# Antibody Fv design against a HEPN domain-containing protein from Pseudomonadota

Target sequence: MTPALEEAHRLLRLALRDQDTFDLLRPLPKASVAALGFHAQQAIEKALKAVCVRRSMEVRRTHDLAALAHALLEDGVALPVSVDEFRTLNPFAVEYRYDDEIASSMTREDLDGLLSPVLSWAKQQLES

Starting Fv (heavy chain H: and light chain L:, each numbered sequentially): VH: QVQLQQSAAELARPGASVKMSCKASGYTFTNFEIHWIKQRPGQGLEWIGYIDALNGEIEYNQKFRDKTTLTADKSSSTAYMQLSSLTSEDSAVYYCARLDLIEGELDYWGQGTLVTVSA VL: QAVVTQESALTTSPGETVTLTCRSSTGAVKKSHDMNWVQEKPDHLFTGLIGGTNNRVPGVPARFSGSLIGDKAALTITGAQTEDEAIYFCALVTMMYTVFGGGTKLTVL

Structure prediction before any mutation:
Amino acid sequence: MTPALEEAHRLLRLALRDQDTFDLLRPLPKASVAALGFHAQQAIEKALKAVCVRRSMEVRRTHDLAALAHALLEDGVALPVSVDEFRTLNPFAVEYRYDDEIASSMTREDLDGLLSPVLSWAKQQLES
Amino acid sequence: QVQLQQSAAELARPGASVKMSCKASGYTFTNFEIHWIKQRPGQGLEWIGYIDALNGEIEYNQKFRDKTTLTADKSSSTAYMQLSSLTSEDSAVYYCARLDLIEGELDYWGQGTLVTVSA
Amino acid sequence: QAVVTQESALTTSPGETVTLTCRSSTGAVKKSHDMNWVQEKPDHLFTGLIGGTNNRVPGVPARFSGSLIGDKAALTITGAQTEDEAIYFCALVTMMYTVFGGGTKLTVL
């Protein structure tokens, strides 16, 4: 396995760990959307990065999921959700840590609706 | 006002280890990566690695993986770099720099820590 | 891993426009790349100027701008000033590594 392929699989394992945390929290009524959003955003960011690394892309380091999504489209990769849908998760990357009043119109069902297909898609990308 | 304040110069013997610090102020430490950069006299810049202050993610330049240990302490807003098994090739100025992951900017740099390895 | 190449030296005069360039060995520099520009002044004083290829760091004078020109990243100083005499590094910041160019020494006479 090449160093790039090893790194891509490492990133995917870390993404799956964030998905596991999300899945543990999601059925709990007291788990905040901010906490769920953070883990969904982290999982998706790592999944997108894993695919970029798998493809040897020289994409910048960023928490901006829309930027990662655009880079993949530019490289000819079909995405499981739209760039605008990825963008809805950007607020959870930074700002929610200290103020959970921001970007909180999403429900936990909305978050899972993005997380599940993105992680499944990333697994398929790394297997081919 | 963002500042990265680095620890004082180090004088070390070959084979020793040094640990330097980079104390951040004027911003939320956990929102940014800290990158470490080496500059030898009359040489360009070599990237050593980074640490993500939020989640502890680390990457090393492979050249420095066996030489370097990066850590961060959230409670003191301080990043650390340890260099081990020092040789004369490790004599350099070492910088910490902050990367803004939204704008993609290595925007603020520390003043550098001089390491001198002398027999 | 990419090798990043810059002019070794350039000379300009106060008030003139000067452009520094930065080439990647792996191909054309694209909008999806993150080319940074950093200024080194005497006594190891480093200041970030541009990130994300064209995003000016807050507080950096408006005379500094970043762009893509052909296959290269570019730093343009519009109306150079004597205090702009410095070494300018570009850096390609990627998911797996960061690599610096060799630096361009800008002389303002």

All structures and binding effects described here were computed, and none was measured.

## 1. L:H33S

This change in CDR-L1 ranked level with the parent, the starting Fv, and was not kept. L:His33 had rested against Glu58 in a target loop, whereas the smaller serine hardly reached it. The imidazole's contact therefore seemed dispensable in this background.

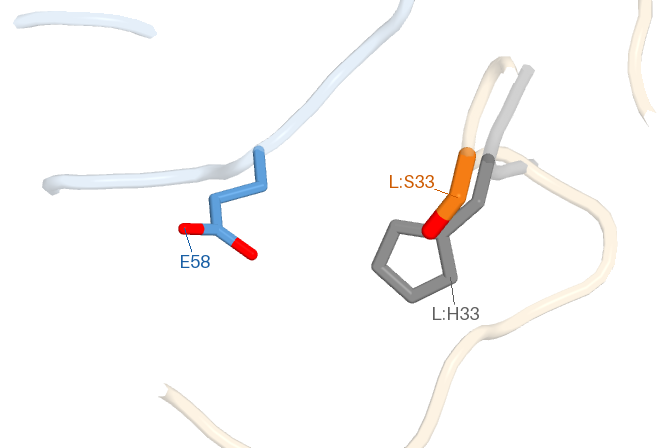
L:H33S beside target Glu58, with the old side chain in gray, the new one in orange and target residues in blue. In every panel, a dashed line is a polar contact in that particular model; the text follows the consensus of the predictions, so the two can differ.

## 2. L:T26L

With leucine at this CDR-L1 position, the variant ranked lower, and threonine stayed. L:Thr26 had lain against target Glu58 and hydrogen-bonded to it. The leucine could not be placed reliably, so the explanation is tentative: a larger, nonpolar side chain has no hydroxyl to offer a carboxylate.

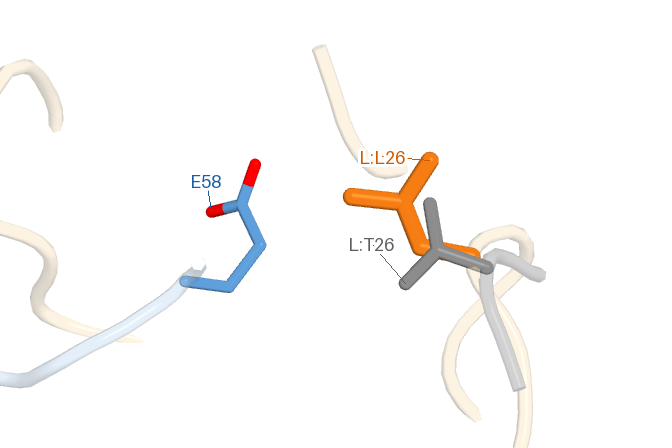
Close-up of L:T26L with target Glu58.

## 3. L:M95F

Phenylalanine at this CDR-L3 site left the ranking about the same and was not adopted. L:Met95 had nestled against target Lys49, Cys52 and Val59, with its backbone hydrogen-bonded to Val59 and Arg61. The ring preserved all of this and added contact with target Val53 and Arg61, while H:Leu101 lost its packing against target Thr62. The site appeared to accept either hydrophobic side chain, perhaps because the backbone bonds did much of the work.

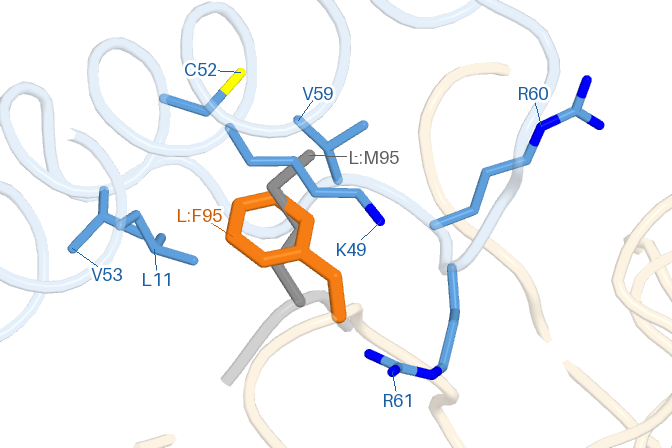
L:M95F among target Lys49, Cys52, Val53, Val59 and Arg61.

## 4. H:I102F

This CDR-H3 variant came out ahead in the prediction and became the parent. H:Ile102 had only grazed target Arg60, Thr62 and Asp64. Phenylalanine settled against the target's loop residues His63 and Asp64 and its helical residues Asn90 and Ala93. Elsewhere, H:Thr30 gained a hydrogen bond to target Glu95. The longer, flat side chain probably covered a surface that the branched isoleucine could not reach.

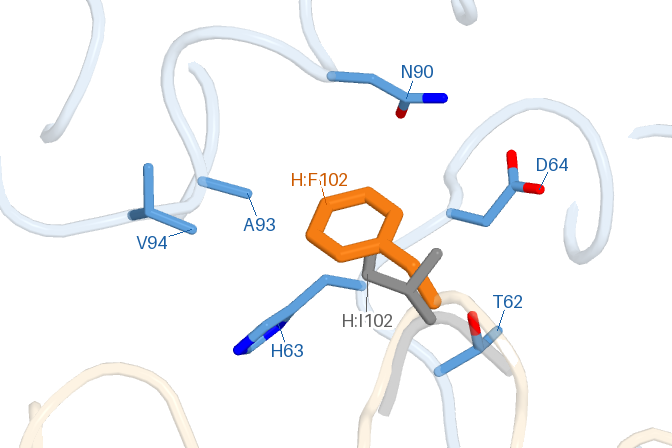
H:I102F with target His63, Asp64, Asn90 and Ala93.

## 5. L:V93W

Tryptophan at this CDR-L3 position ranked far worse than the parent and was dropped. L:Val93 had been in only marginal contact with target Arg60 and Arg61, and the prediction gave no dependable placement for its replacement. The indole may have been too bulky for the loop, although no contacts were available to confirm that. Sparse contact evidently did not guarantee room to grow.

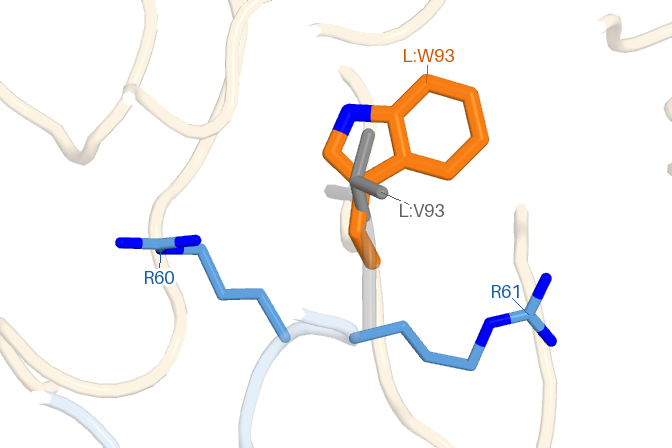
The site of L:V93W, next to target Arg60 and Arg61.

## 6. H:L101A

The ranking held roughly steady with alanine at this CDR-H3 position, and the parent kept leucine. H:Leu101 had lain along target Arg61, Thr62 and His63, with backbone hydrogen bonds to the last two. Alanine retained those bonds but packed only against His63.

Meanwhile, H:Asp52 gained a hydrogen bond to target His63, H:Asn55 met target Gln42, and H:Glu57 came near the like-charged target Glu45. The backbone probably mattered more here than the side chain, though these other shifts may have masked a loss.

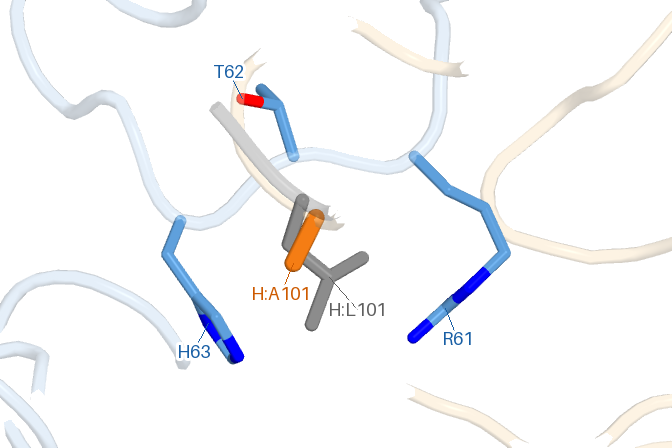
H:L101A alongside target Arg61, Thr62 and His63.

## 7. L:D34Y

This CDR-L1 variant came out behind in the prediction and was set aside. Both aspartate and tyrosine touched target Arg60, and H:Leu99 gained contact with target Arg61, so the contacts did not explain the decline. Putting a bulky neutral ring in place of a small acid beside an arginine may have cost both fit and charge complementarity.

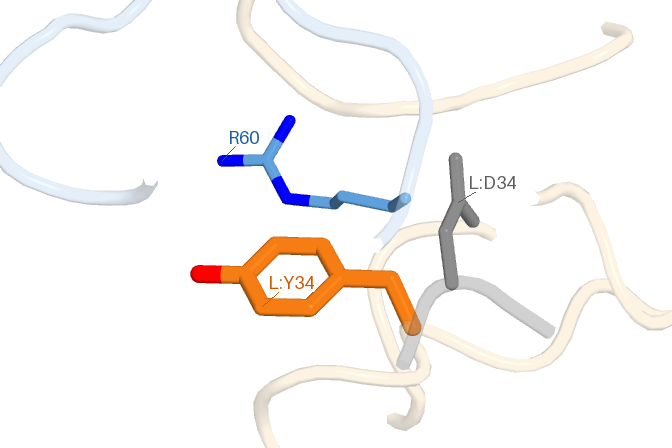
Close-up of L:D34Y with target Arg60.

## 8. L:T94M

Methionine at this CDR-L3 position ranked neither clearly higher nor lower, so threonine remained. L:Thr94 had skimmed target Val59, Arg60 and Arg61. Methionine made fuller contact with target Glu58, Val59 and Arg60, and L:Val93 gained a backbone hydrogen bond to Arg61. However, L:Thr26 lost both its hydrogen bond and its packing with Glu58. The gains and losses may have cancelled.

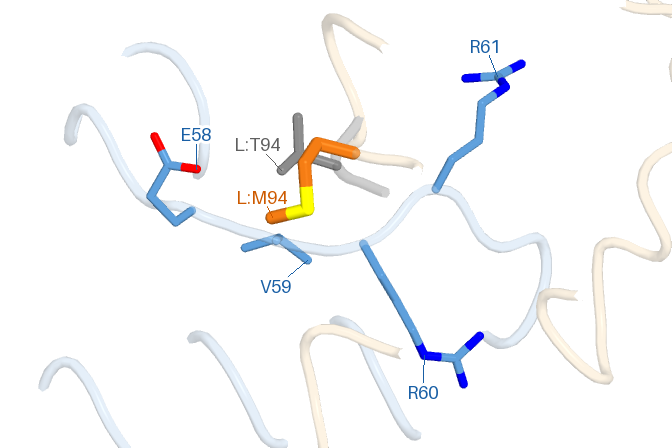
L:T94M beside the target stretch from Glu58 to Arg61.

## 9. H:T30A

Alanine at this CDR-H1 position ranked higher, and the change joined H:I102F in the parent. H:Thr30 had hydrogen-bonded to target Glu95, whereas alanine simply rested against it. The framework residue H:Lys74 now formed a salt bridge with that glutamate, while H:Leu54 gained contact with target His63 and H:Leu99 with target Arg61. Trimming the threonine plausibly freed the carboxylate for a charged partner, a trade worth more than the lost hydrogen bond.

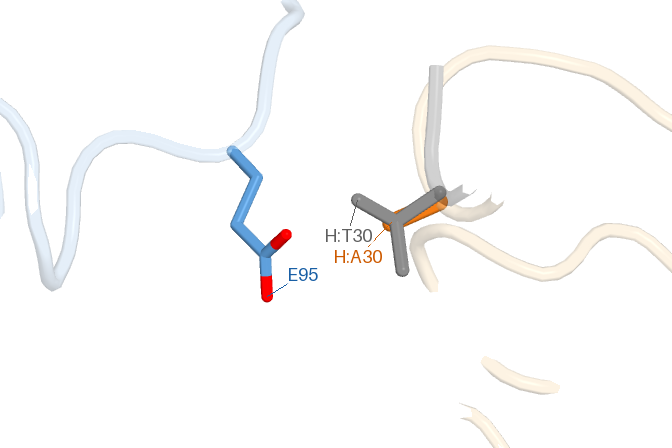
Close-up of H:T30A with target Glu95.

## 10. L:D34E

The variant with glutamate at this CDR-L1 site ranked worse and was not carried forward. Glutamate kept the aspartate's contact with target Arg60 and added a salt bridge to it. The backbones of H:Leu101 and H:Phe102 also gained hydrogen bonds to Arg60, and L:Ser32 gained one to target Glu74. Against that, L:Ser32 lost its backbone pairing with Arg60, and H:Leu99 lost contact with target Arg61.

The longer acid may have drawn Arg60 out of a more favorable arrangement. Since tyrosine had also ranked lower, the site seemed to prefer a short side chain, and negative charge alone was not enough.

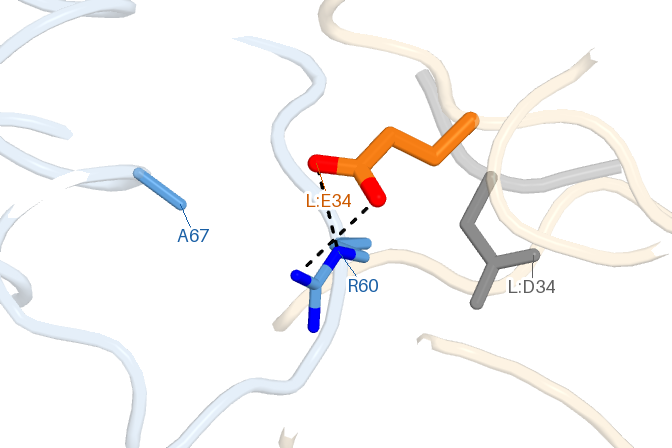
L:D34E with target Arg60 and Ala67.

## 11. L:L92R

Arginine at this CDR-L3 position came out behind in the prediction, and leucine was retained. L:Leu92 had scarcely touched target Glu58, while arginine pressed against it and formed a salt bridge. At the same time, L:Thr26 lost its hydrogen bond to Glu58, L:His33 lost its packing there, and L:Met95 lost contact with target Val53. The arginine probably displaced partners that already served this glutamate well.

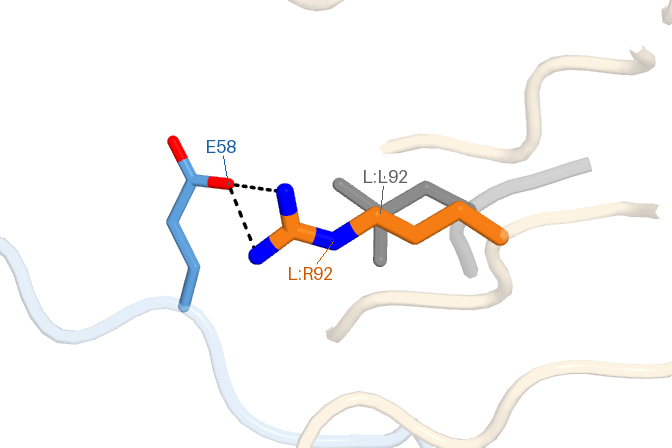
Close-up of L:L92R with target Glu58.

## 12. H:N55R

This CDR-H2 variant ranked far higher and became the parent, now carrying H:I102F + H:T30A + H:N55R. H:Asn55 had touched and hydrogen-bonded to target Gln42 alone. Arginine extended along target Phe38, Gln42 and His63, hydrogen-bonding to Gln42, His63 and the backbone of target Ala93. Its long stem and guanidinium group apparently let it tie together target helices and a loop, without needing a salt bridge.

Elsewhere, L:His33 gained a hydrogen bond to the backbone of target Glu58. The advance came despite the loss of contacts from H:Ala30 to target Glu95 and from H:Leu54 to His63, and of a salt bridge between H:Glu57 and target Arg61.

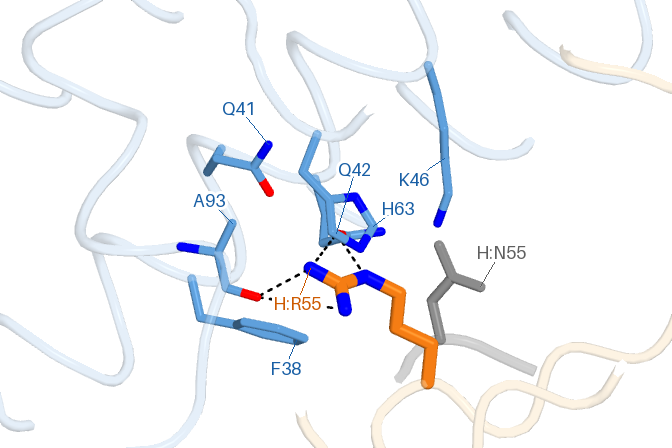
H:N55R among target Phe38, Gln42, His63 and Ala93.

## 13. L:S32G

Glycine at this CDR-L1 position made little difference to the ranking and was not kept. L:Ser32 had shared a backbone hydrogen bond with target Arg60, but glycine only brushed target Val59 and Arg60. H:Phe102 picked up contact with target Ala93. Either the lost bond contributed little, or the gain elsewhere offset it.

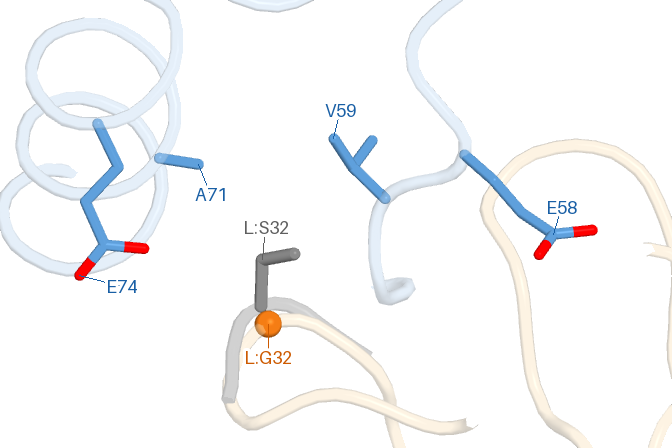
L:S32G near target Glu58, Val59, Ala71 and Glu74.

## 14. H:R55T

With threonine at this CDR-H2 position, the variant came out far behind in the prediction, so arginine stayed. Threonine made only faint contact with target Phe38 and Gln42, and the arginine's hydrogen bonds to Gln42, His63 and Ala93 were gone. L:His33 also lost its bond to the backbone of target Glu58, and H:Glu59 approached the like-charged target Glu7, although H:Ala30 regained contact with target Glu95. Like asparagine, threonine was polar but presumably too short to span the site.

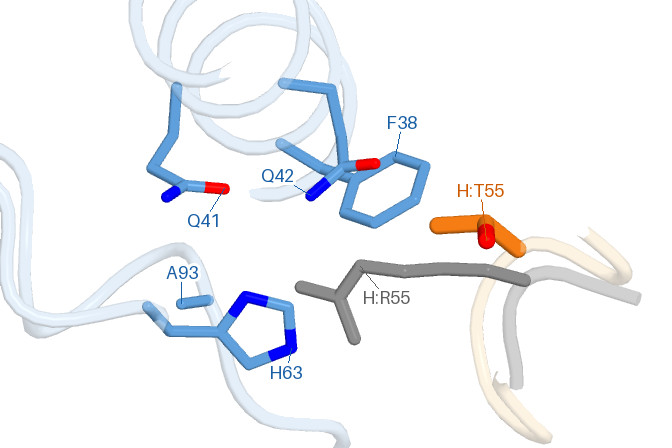
H:R55T with target Phe38, Gln42, His63 and Ala93.

## 15. L:G52N

This CDR-L2 variant ranked about even with the parent, which kept its glycine. L:Gly52 had been barely within reach of target Arg60. Asparagine lay against that arginine, and H:Phe102 gained contact with target Ala93. The amide formed no hydrogen bond with the target, which may be why the extra contact brought no clear benefit.

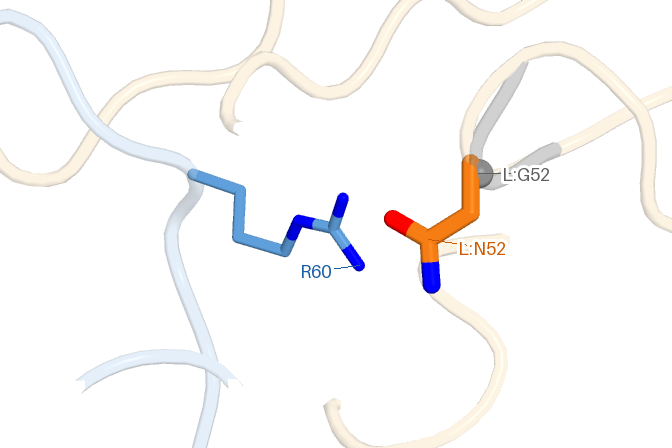
Close-up of L:G52N with target Arg60.

## 16. H:F102I

Restoring the original isoleucine in CDR-H3 ranked lower, and phenylalanine was retained. H:Phe102 had lain against target His63, Asp64 and Asn90, whereas isoleucine only just reached the first two. No other contacts changed, which supported the inference that the ring's own packing was useful, even with H:Ala30 and H:Arg55 present.

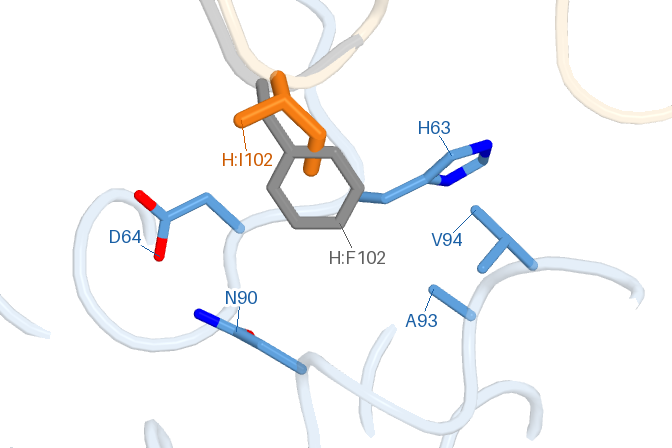
H:F102I with target His63, Asp64 and Asn90.

## The resulting design

The best design was H:T30A + H:N55R + H:I102F, with the light chain unchanged. It ranked far higher than the starting Fv, and its interface was predicted with confidence.

Final sequence: VH: QVQLQQSAAELARPGASVKMSCKASGYTFANFEIHWIKQRPGQGLEWIGYIDALRGEIEYNQKFRDKTTLTADKSSSTAYMQLSSLTSEDSAVYYCARLDLFEGELDYWGQGTLVTVSA VL: QAVVTQESALTTSPGETVTLTCRSSTGAVKKSHDMNWVQEKPDHLFTGLIGGTNNRVPGVPARFSGSLIGDKAALTITGAQTEDEAIYFCALVTMMYTVFGGGTKLTVL

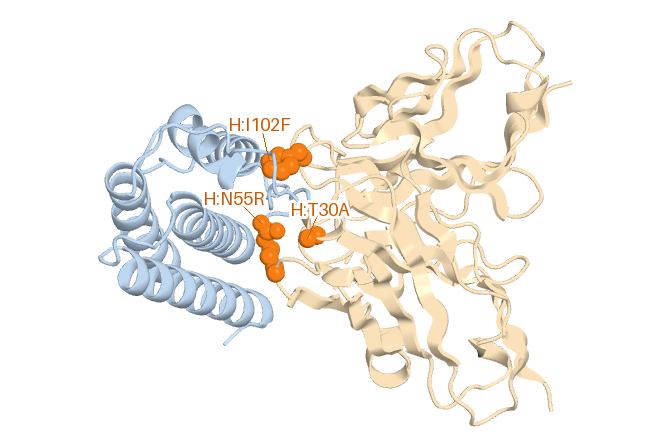
The whole final complex, with the target in pale blue, the binder in pale orange and the side chains that differ from the start as orange spheres.

## What the predictions favored against this target

The main gains came from reaching the surface around target His63. At H:55, the predictions favored long, hydrogen-bonding arginine over asparagine or threonine, linking target Phe38, Gln42, His63 and Ala93. At H:102, they favored an aromatic ring over isoleucine, covering target His63, Asp64 and Asn90. At H:30, small alanine was preferred to threonine, probably because it let H:Lys74 pair with target Glu95.

The target loop from Glu58 to Asp64 carried much of the remaining interface. The backbones of L:Met95 and H:Leu101 bonded to it, and these positions tolerated phenylalanine and alanine, respectively. Target Arg61 was held by a salt bridge from H:Glu33 and a hydrogen bond from H:Tyr50, though neither position was varied. Target Glu58 had neutral polar partners in L:Thr26, L:His33 and L:Tyr97.

On the light chain, the predictions favored keeping a small polar residue at L:26, a short acid at L:34 and compact valine at L:93. They argued against crowding target Glu58 and Arg60 with larger side chains. Even new salt bridges, from arginine at L:92 or glutamate at L:34, ranked lower when they came at the expense of existing contacts.